# Reading side-chain substitutions at a nanobody interface

The target is a sporulation protein from Bacillaceae. Its binding site consists mostly of β-strands, which a nanobody (VHH) meets with its three CDR loops and part of its framework.

Target sequence: MLLRKTMSLLGIGSAKIDLILEKRTYAPGEKVSGYFLLKGGTVDQTIKHIHCDLVMVDDEKEQETVVDTTTILSSRKIQSNEEDQLSFSFTIPEDSERSRKNLYYYFKSKLVFHEGMESKDHDIIYLKSNL

Starting nanobody: EVQLLESGGGEVQPGGSLRLSCAASGFTDSNSIMSWYRQAPGKQREWVSTILSLGIANYAESVKGRFTISRDNAKNTLYLQMSSLRAEDTAVYYCAKLGDEGSSSPFITAPDYWGQGTLVTVKP

Modelled complex:
């Protein structure tokens, strides 16, 4: 059925990735704990890899900077409507710049398939001081 | 060493309820992520539910609204309250703990620690 393949190619009906975090505010040096929720789409797909970037956004400079990244290579199949999870952990660098009105962070997560499509997720976080 | 010990499995009628427990030891619980998985005969192990250390929980669609994951951090114990049980819930249920994070960079992994499992049978 070409329509289902076309919709999957456009990301409609593809498997999804969602990063689940305990909170949205952290301090430099703090460990971020969470997990990725994977949910299969309307067709079977084969995962190629998963990327996760921590991105700093400076709205005044209109600039994004990747602070750190990880890539997990996988040949895992995800069946239609299959659900699974993978743990996620990240320790924020001690020298990270704190968030302010025009400076914040987000995790950019990308699930890439051998079939040539990808699913993305963005999760905004804020960095502030500990006492 | 991390040790996970499930209990509470058994036979139930359709529509019945059952509470599973997982006694955990060998780690600090401040950043632990704990999950329930299940494996029906002849099928792949499938994710059921995950709970974060602060209590945020998510569920597989097939169990949402019927199962409740919880934890008692003082006892280092994970629970799964199952209700409105169906024949398709028959499986060996596994407690799992996600691994330790030893790095300052992002870290992605599958659960590292698994219990032996407890059998839940929902009669036809």
């Amino acid at each position: 059925m070409l329509l289902r393949k076309t919709m999957s190619l456009l990301g409609i009906g593809s498997a999804k990735i969602d990063l689940i975090l305990e909170k949205r505010t952290y301090a430099p040096g703090e460990k971020v704990s969470g997990y990725f929720l994977l949910k299969g789409g309307t067709v079977d797909q084969t995962i190629k890899h998963i990327h996760c970037d921590l991105v700093m956004v400076d709205d005044e400079k209109e600039q994004e900077t990747v602070v750190d990244t990880t890539t997990i290579l996988s040949s895992r199949k995800i069946q239609s409507n299959e659900e699974d999870q993978l743990s996620f952990s990240f320790t924020i660098p001690e020298d990270s710049e704190r968030s302010r009105k025009n400076l914040y962070y987000y995790f950019k997560s990308k699930l890439v398939f051998h079939e040539g499509m990808e699913s993305k997720d963005h999760d905004i976080i804020y960095l502030k001081s500990n006492l | 060493e991390v040790q996970l010990l499930e209990s509470g499995g058994g036979e139930v009628q359709p529509g019945g309820s059952l509470r599973l427990s997982c006694a955990a030891s060998g780690f600090t619980d401040s950043n632990s992520i704990m999950s329930w998985y299940r494996q029906a005969p002849g099928k792949q192990r499938e994710w059921v539910s995950t709970i974060l250390s602060l209590g945020i929980a998510n569920y597989a669609e097939s169990v949402k609204g019927r199962f409740t994951i919880s934890r008692d951090n003082a006892k280092n114990t994970l629970y799964l309250q199952m209700s409105s049980l169906r024949a398709e819930d028959t499986a060996v249920y596994y407690c799992a703990k996600l691994g330790d994070e030893g790095s300052s960079s992002p870290f992605i992994t599958a659960p590292d620690y698994w219990g032996q499992g407890t059998l839940v049978t929902v009669k036809p």

Residues are numbered sequentially along each chain, not by an antibody scheme. Every structure here is modeled, and every binding outcome is a prediction from that model, not a measurement. Each round modifies the reference, meaning the best design so far, beginning with the starting nanobody.

## Round 1

Binder Asn31 goes to Tyr in CDR1, and Ser104 to Leu in CDR3. The old residues only graze target Ser33 and Thr91, respectively. With this pair, predicted binding goes down sharply.

The variant has no reliable bound arrangement. Added bulk may be responsible, but neither substitution can be singled out.

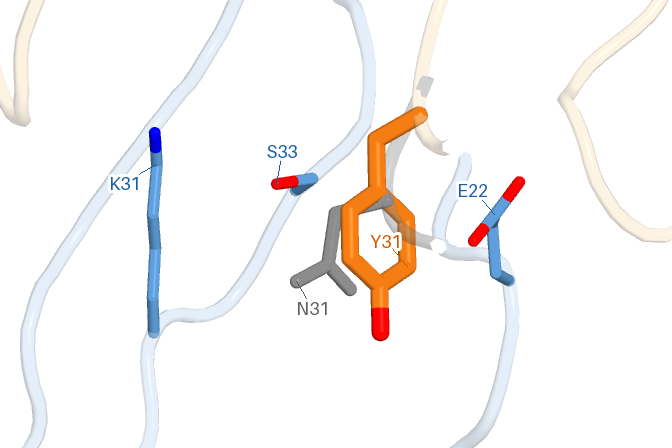
Asn31 to Tyr near target Glu22, Lys31 and Ser33, with the old side chain gray, the new one orange and target residues blue. Throughout, dashed lines are the polar contacts of just the one model drawn; the text goes by what most predictions agree on, which may be fewer bonds.

## Round 2

Binder Thr50 goes to Ser in CDR2, and Pro106 to Phe in CDR3. Thr50 rests against target Tyr35, and Pro106 against target Thr70 and Phe90. Checked in silico, the pair looks like an upgrade and enters the reference.

Phe106 keeps proline's partners and adds target Cys52, Asp68, Thr69, Phe88 and Phe107, while Ser50 touches target Tyr35 and Gln85. An aromatic ring filling a largely hydrophobic pocket is the likely benefit, although the substitutions are not separated here.

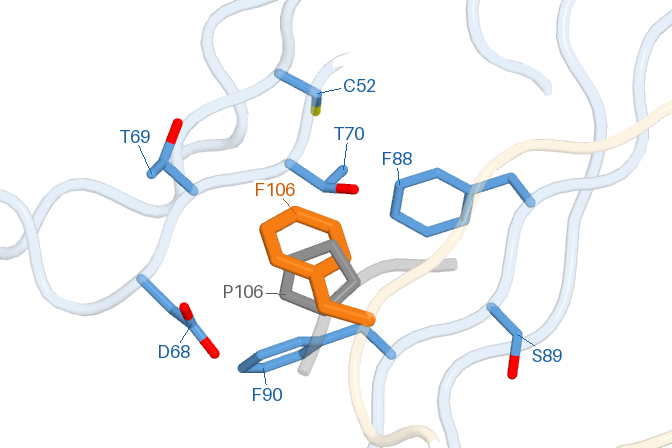
Pro106 to Phe among target Cys52, Asp68, Thr70, Phe88 and Phe90.

## Round 3

Binder Asp100, a CDR3 residue that brushes target Lys31, goes to Ser. Carrying this substitution, the modeled complex appears about as stable as the reference, which is retained.

Ser100 makes no lasting target contact, suggesting that the marginal contact with lysine contributes little here.

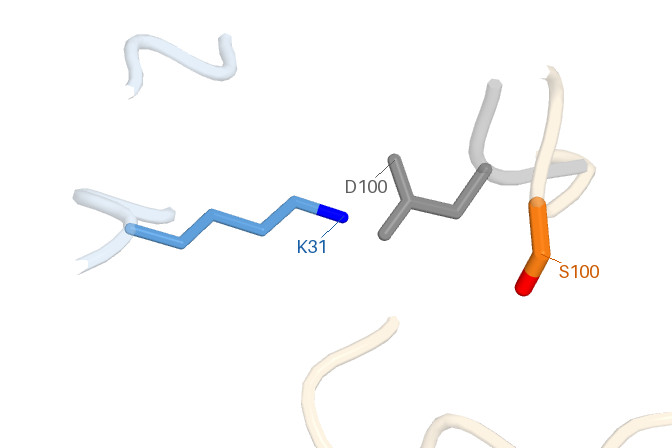
Asp100 to Ser near target Lys31.

## Round 4

Binder Phe107 goes to Val in CDR3. The phenylalanine leans on target Ser89, and their backbones share a hydrogen bond. Predicted binding goes up, and Val107 joins the reference.

Valine keeps only the backbone bond. Nearby, binder Ser105 gains contacts with target Asp68 and Phe90, while the loop loses some with target Thr70. Valine's β-branched shape favors extended backbones and may suit this strand-like pairing.

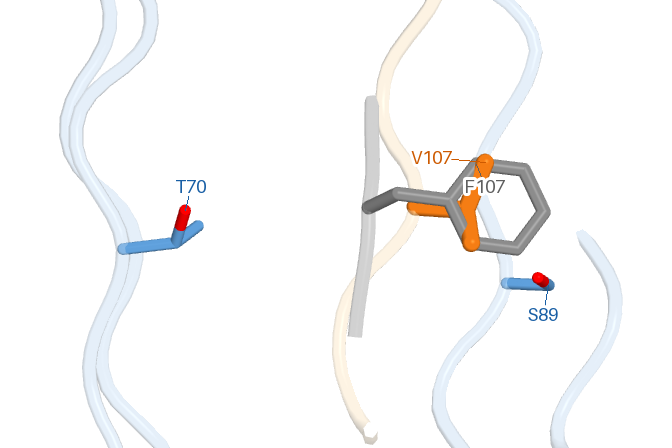
Binder Phe107 to Val beside target Thr70 and Ser89.

## Round 5

In CDR2, binder Leu52 goes to Met and Ile56 to Gly. Both old residues touch target Glu22, and Leu52 also covers target Gly34 and Tyr35. In silico, this looks like a large downgrade.

Met52 trades target Gly34 for Leu21, while Gly56 has no steady partner. Lost packing and a more flexible loop could both contribute.

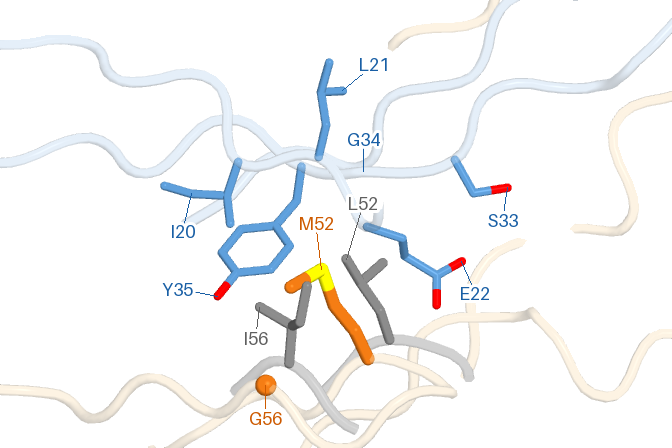
Leu52 to Met and Ile56 to Gly near target Leu21, Glu22, Gly34 and Tyr35.

## Round 6

Binder Tyr59 goes to Lys in CDR2, with Leu98 to His and Ile108 to Phe in CDR3. Tyr59 grazes target Glu83, Leu98 meets target Ser87, and Ile108 nestles among target Phe36, Ile72, Leu86 and Phe88. The modeled complex appears far less stable than the reference.

Its placement is too uncertain for contacts to show which substitution is responsible.

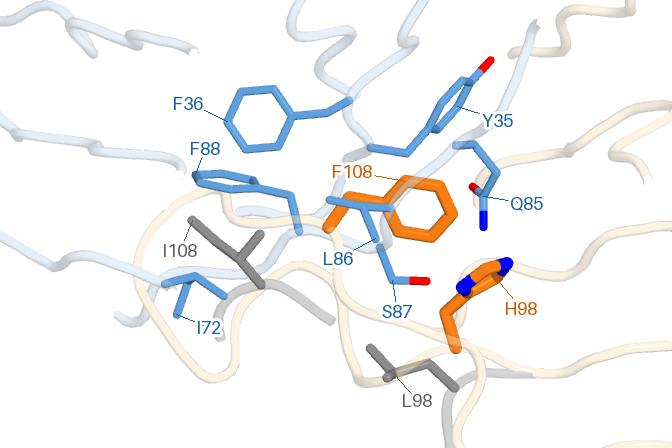
Ile108 to Phe and Leu98 to His, laid onto the earlier design's pose, near target Phe36, Ile72, Leu86, Ser87 and Phe88.

## Round 7

In CDR2, binder Ser53 goes to Arg and Asn58 to Ile. Ser53 hydrogen-bonds to target Glu22; Asn58 bonds to target Tyr35 and touches target Leu37. Predicted binding falls steeply.

Arg53 has a backbone bond to target Glu22 but brings positive charge near target Lys31. Ile58 still touches target Tyr35, without hydrogen bonds. Charge repulsion and lost polar contacts are both plausible causes.

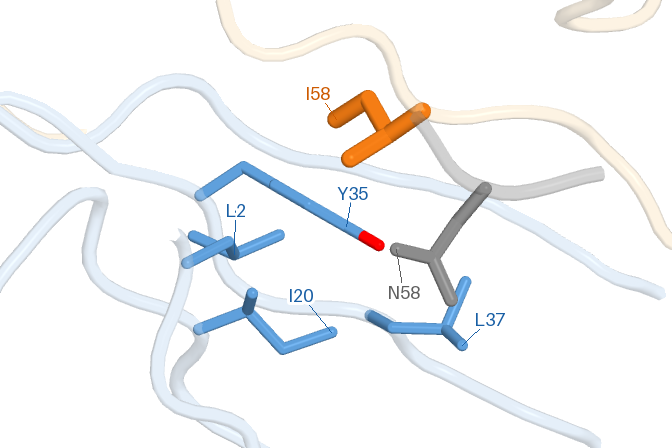
Asn58 to Ile near target Ile20, Tyr35 and Leu37.

## Round 8

Binder Leu52 goes to Met, and Ser105 in CDR3 to Arg. Leu52 covers target Glu22, Gly34 and Tyr35; Ser105 touches target Phe90 and bonds to target Asp68 and the Thr91 backbone. Checked computationally, the pair looks like a downgrade.

Arg105 forms a salt bridge with target Asp68, and Met52 adds target Ile20 and Leu21. These richer contacts do not explain the loss, a reminder that touching more need not improve a design.

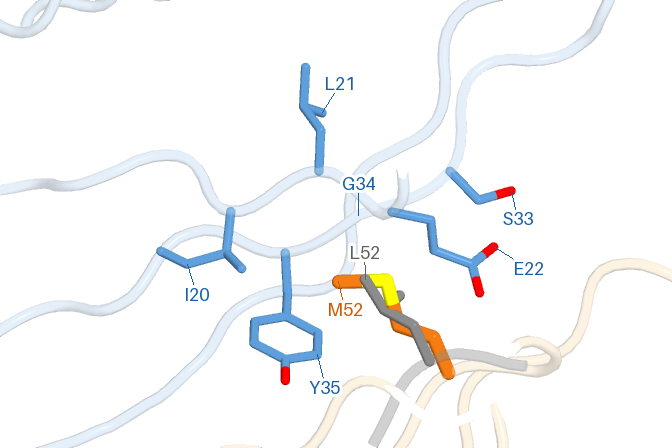
Leu52 to Met near target Ile20, Leu21, Glu22 and Tyr35.

## Round 9

Binder Asp100 goes to Ser again, now in the Val107 reference, where the aspartate has no steady target contact. The modeled complex appears less stable than the reference.

Ser100 has no partner either, so contacts offer no explanation. Set beside round 3, this suggests that a substitution's effect can depend on its background.

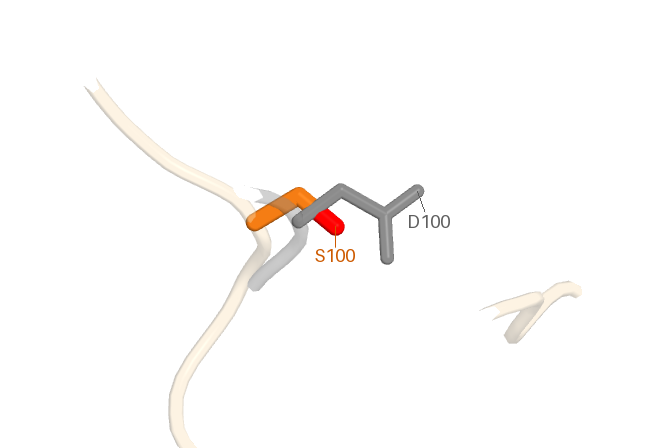
Asp100 to Ser, with no target residue close enough to be drawn.

## Round 10

Binder Leu54 goes to Tyr in CDR2, and Thr109 to Met in CDR3. Leu54 lies against target Glu22 and bonds to it through the backbone; Thr109 pairs backbones with target Ser87. Computed binding drops sharply.

No dependable complex emerges. Both replacements are larger and methionine lacks threonine's β-branch, so either could disturb the fit.

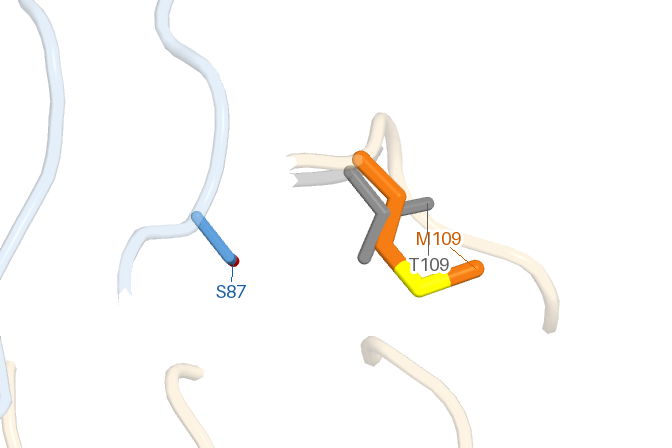
Thr109 to Met beside target Ser87.

## Round 11

Binder Leu54, against target Glu22, goes to Trp on its own. In silico, this looks like a major downgrade.

The nanobody cannot be placed with confidence. Together with the tyrosine variant, this suggests that the position accommodates large aromatic rings poorly.

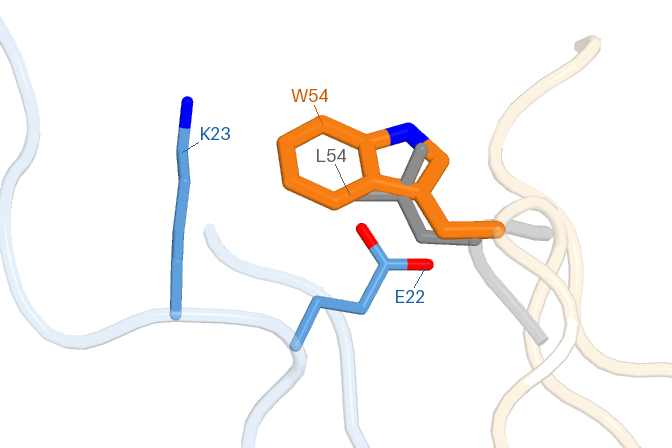
Binder Leu54 to Trp near target Glu22 and Lys23.

## Round 12

Binder Leu52, which covers target Glu22, Gly34 and Tyr35, goes to Glu. Carrying it, the complex is predicted to be far less stable than the reference.

There is no trustworthy bound structure to inspect. The substitution probably sacrifices nonpolar packing while placing a negative charge beside target Glu22.

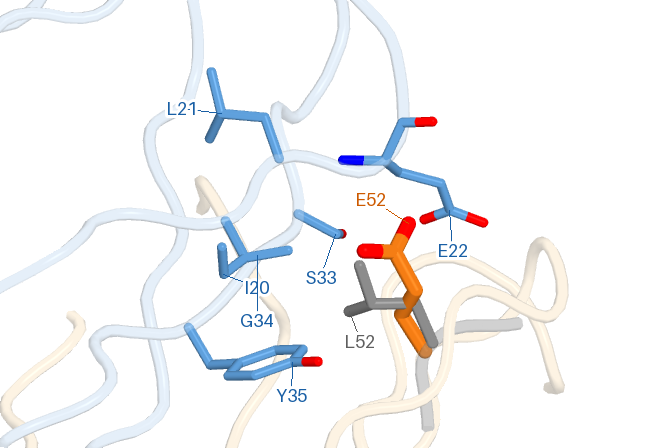
Leu52 to Glu, laid onto the earlier design's pose, near target Glu22, Gly34 and Tyr35.

## Round 13

Binder Ser35, a CDR1 residue in light contact with target Gln85, goes to Tyr. Predicted binding goes down by a wide margin.

The model settles on no convincing arrangement. A small residue with little contact may still occupy a tight space, and tyrosine likely overfills this one.

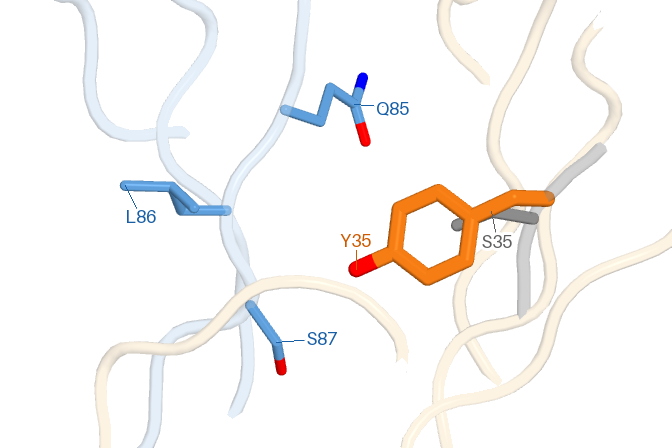
Ser35 to Tyr near target Gln85, Leu86 and Ser87.

## Round 14

Binder Leu52 goes to Met, Ser105 to Arg and Thr109 to Asn. Leu52 sits by target Glu22 and Tyr35, while Ser105 and Thr109 pair with the target backbone at Thr91 and Ser87. Checked in silico, the combination looks like a severe downgrade.

No reliable placement remains. Round 8 has the first two substitutions and a smaller loss, which implicates Asn109, perhaps because asparagine supports an extended backbone less well than threonine.

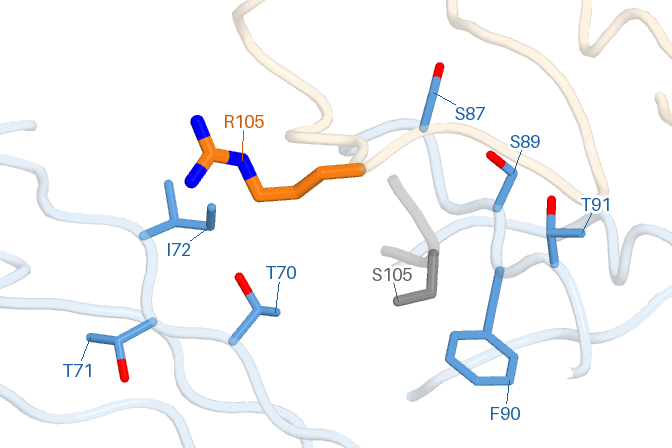
Ser105 to Arg, laid onto the earlier design's pose, with target Thr70, Ser89, Phe90 and Thr91.

## Round 15

Binder Leu52 goes to Met and Phe106 to Pro. Leu52 covers target Glu22, Gly34 and Tyr35, and Phe106 occupies the pocket around target Cys52 and Phe88. The modeled complex appears much less stable than the reference.

Met52 keeps and extends leucine's contacts, but Pro106 reaches only target Thr70 and Phe90. An emptied pocket fits round 2, though methionine may share the blame.

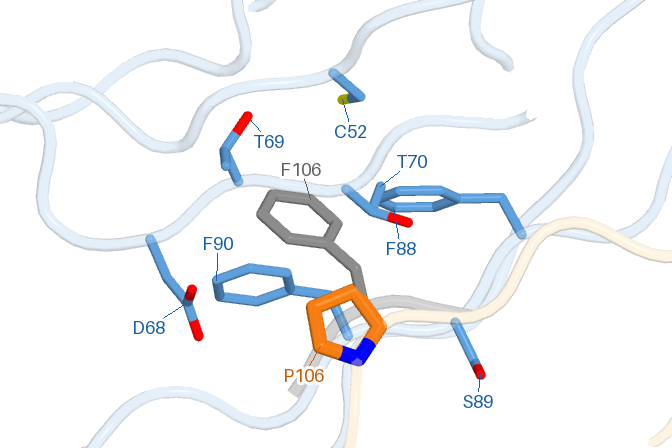
Phe106 to Pro among target Cys52, Thr70, Phe88 and Phe90.

## Round 16

Binder Ser50 goes to Thr, Asp100 to Ser and Phe106 to Trp. Ser50 touches target Tyr35, Asp100 has no steady partner, and Phe106 fills the pocket bordered by target Asp68. Predicted binding goes up, and all three enter the reference.

Trp106 retains the pocket contacts and adds a hydrogen bond to target Asp68. Thr50 bonds to target Gln85, and Ser100 skims target Lys31. The added bonds plausibly help, but no substitution can take sole credit.

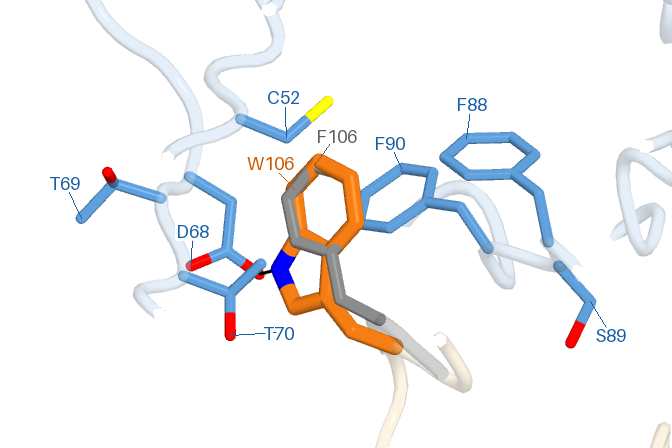
Phe106 to Trp among target Cys52, Asp68, Phe88 and Phe90.

## Round 17

Binder Trp106, which fills the pocket and bonds to target Asp68, goes to His. In silico, this looks like a downgrade.

His106 still bonds to target Asp68 and adds a bond to the target Thr91 backbone, but loses target Cys52, Asp53, Thr69, Phe88 and Phe107. Hydrogen bonds apparently cannot replace the packing of a large ring.

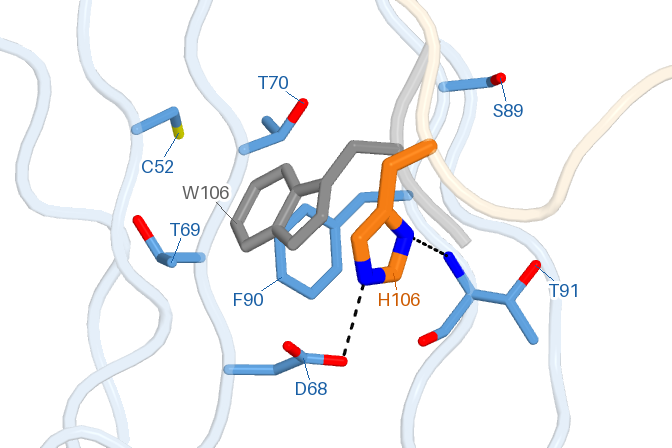
Trp106 to His near target Cys52, Asp68, Phe90 and Thr91.

## Round 18

Binder Ser105 goes to Tyr and Ile108 to Phe. Ser105 pairs backbones with target Thr91, and Ile108 contacts target Phe36, Ile72, Leu86 and Phe88. Carrying both, the modeled complex appears far less stable than the reference.

The old contacts persist, with Tyr105 adding target Phe90 and Phe108 adding target Thr70. Crowding is possible, but the contacts themselves do not explain the loss.

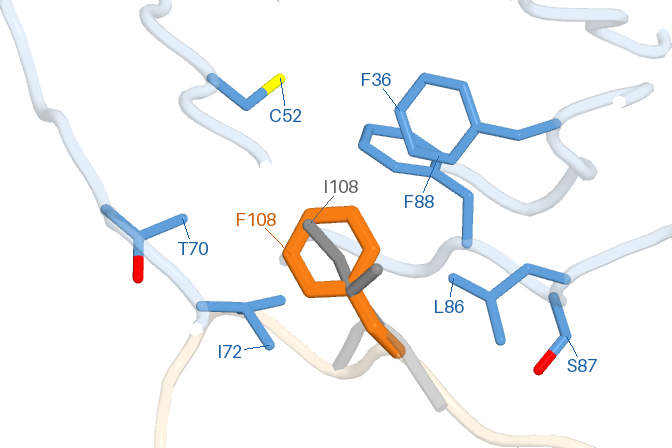
Ile108 to Phe among target Phe36, Thr70, Ile72, Leu86 and Phe88.

## What the target wants from a binder

The best design is the round 16 variant, predicted to bind far better than the start, with moderate confidence in its interface. It differs from the start by Asp100 to Ser, Pro106 to Trp and Phe107 to Val; position 50 is threonine again.

Final nanobody: EVQLLESGGGEVQPGGSLRLSCAASGFTDSNSIMSWYRQAPGKQREWVSTILSLGIANYAESVKGRFTISRDNAKNTLYLQMSSLRAEDTAVYYCAKLGSEGSSSWVITAPDYWGQGTLVTVKP

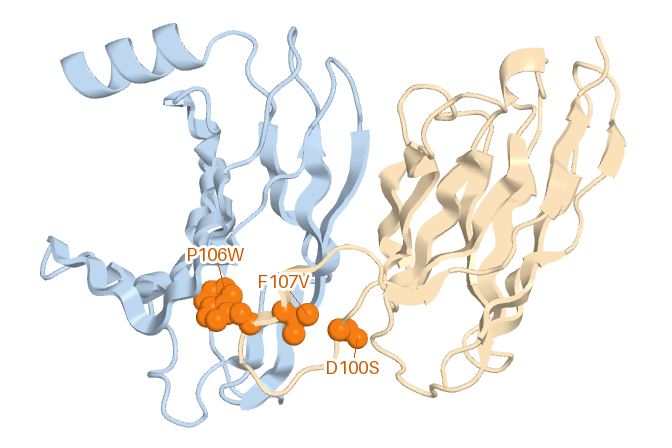
The final complex, with the target pale blue, the binder pale orange and side chains that differ from the start as orange spheres.

The predictions favor an extended CDR3 whose residues 105, 107 and 109 pair with the target backbone at Thr91, Ser89 and Ser87. Serine, valine and threonine suit those binder positions, respectively. Between them, a large aromatic at 106 fills the target's pocket, with tryptophan also bonding to target Asp68, and Ile108 covers the neighboring hydrophobic patch.

In CDR2, the favored designs keep aliphatic Leu52, Leu54 and Ile56 around target Glu22, with small polar Ser53 and Asn58 bonding to target Glu22 and Tyr35. Framework Tyr37 and Trp47 contact target Asp84 and Gln85, though neither is varied.

On the binder, the predictions argue most directly against glutamate at 52, large rings at 35 or 54, and a smaller polar ring at 106. Met52, bulky residues at 105, Phe108 and replacements for Thr109 also accompany predicted losses, but only in combinations, so those warnings are less certain.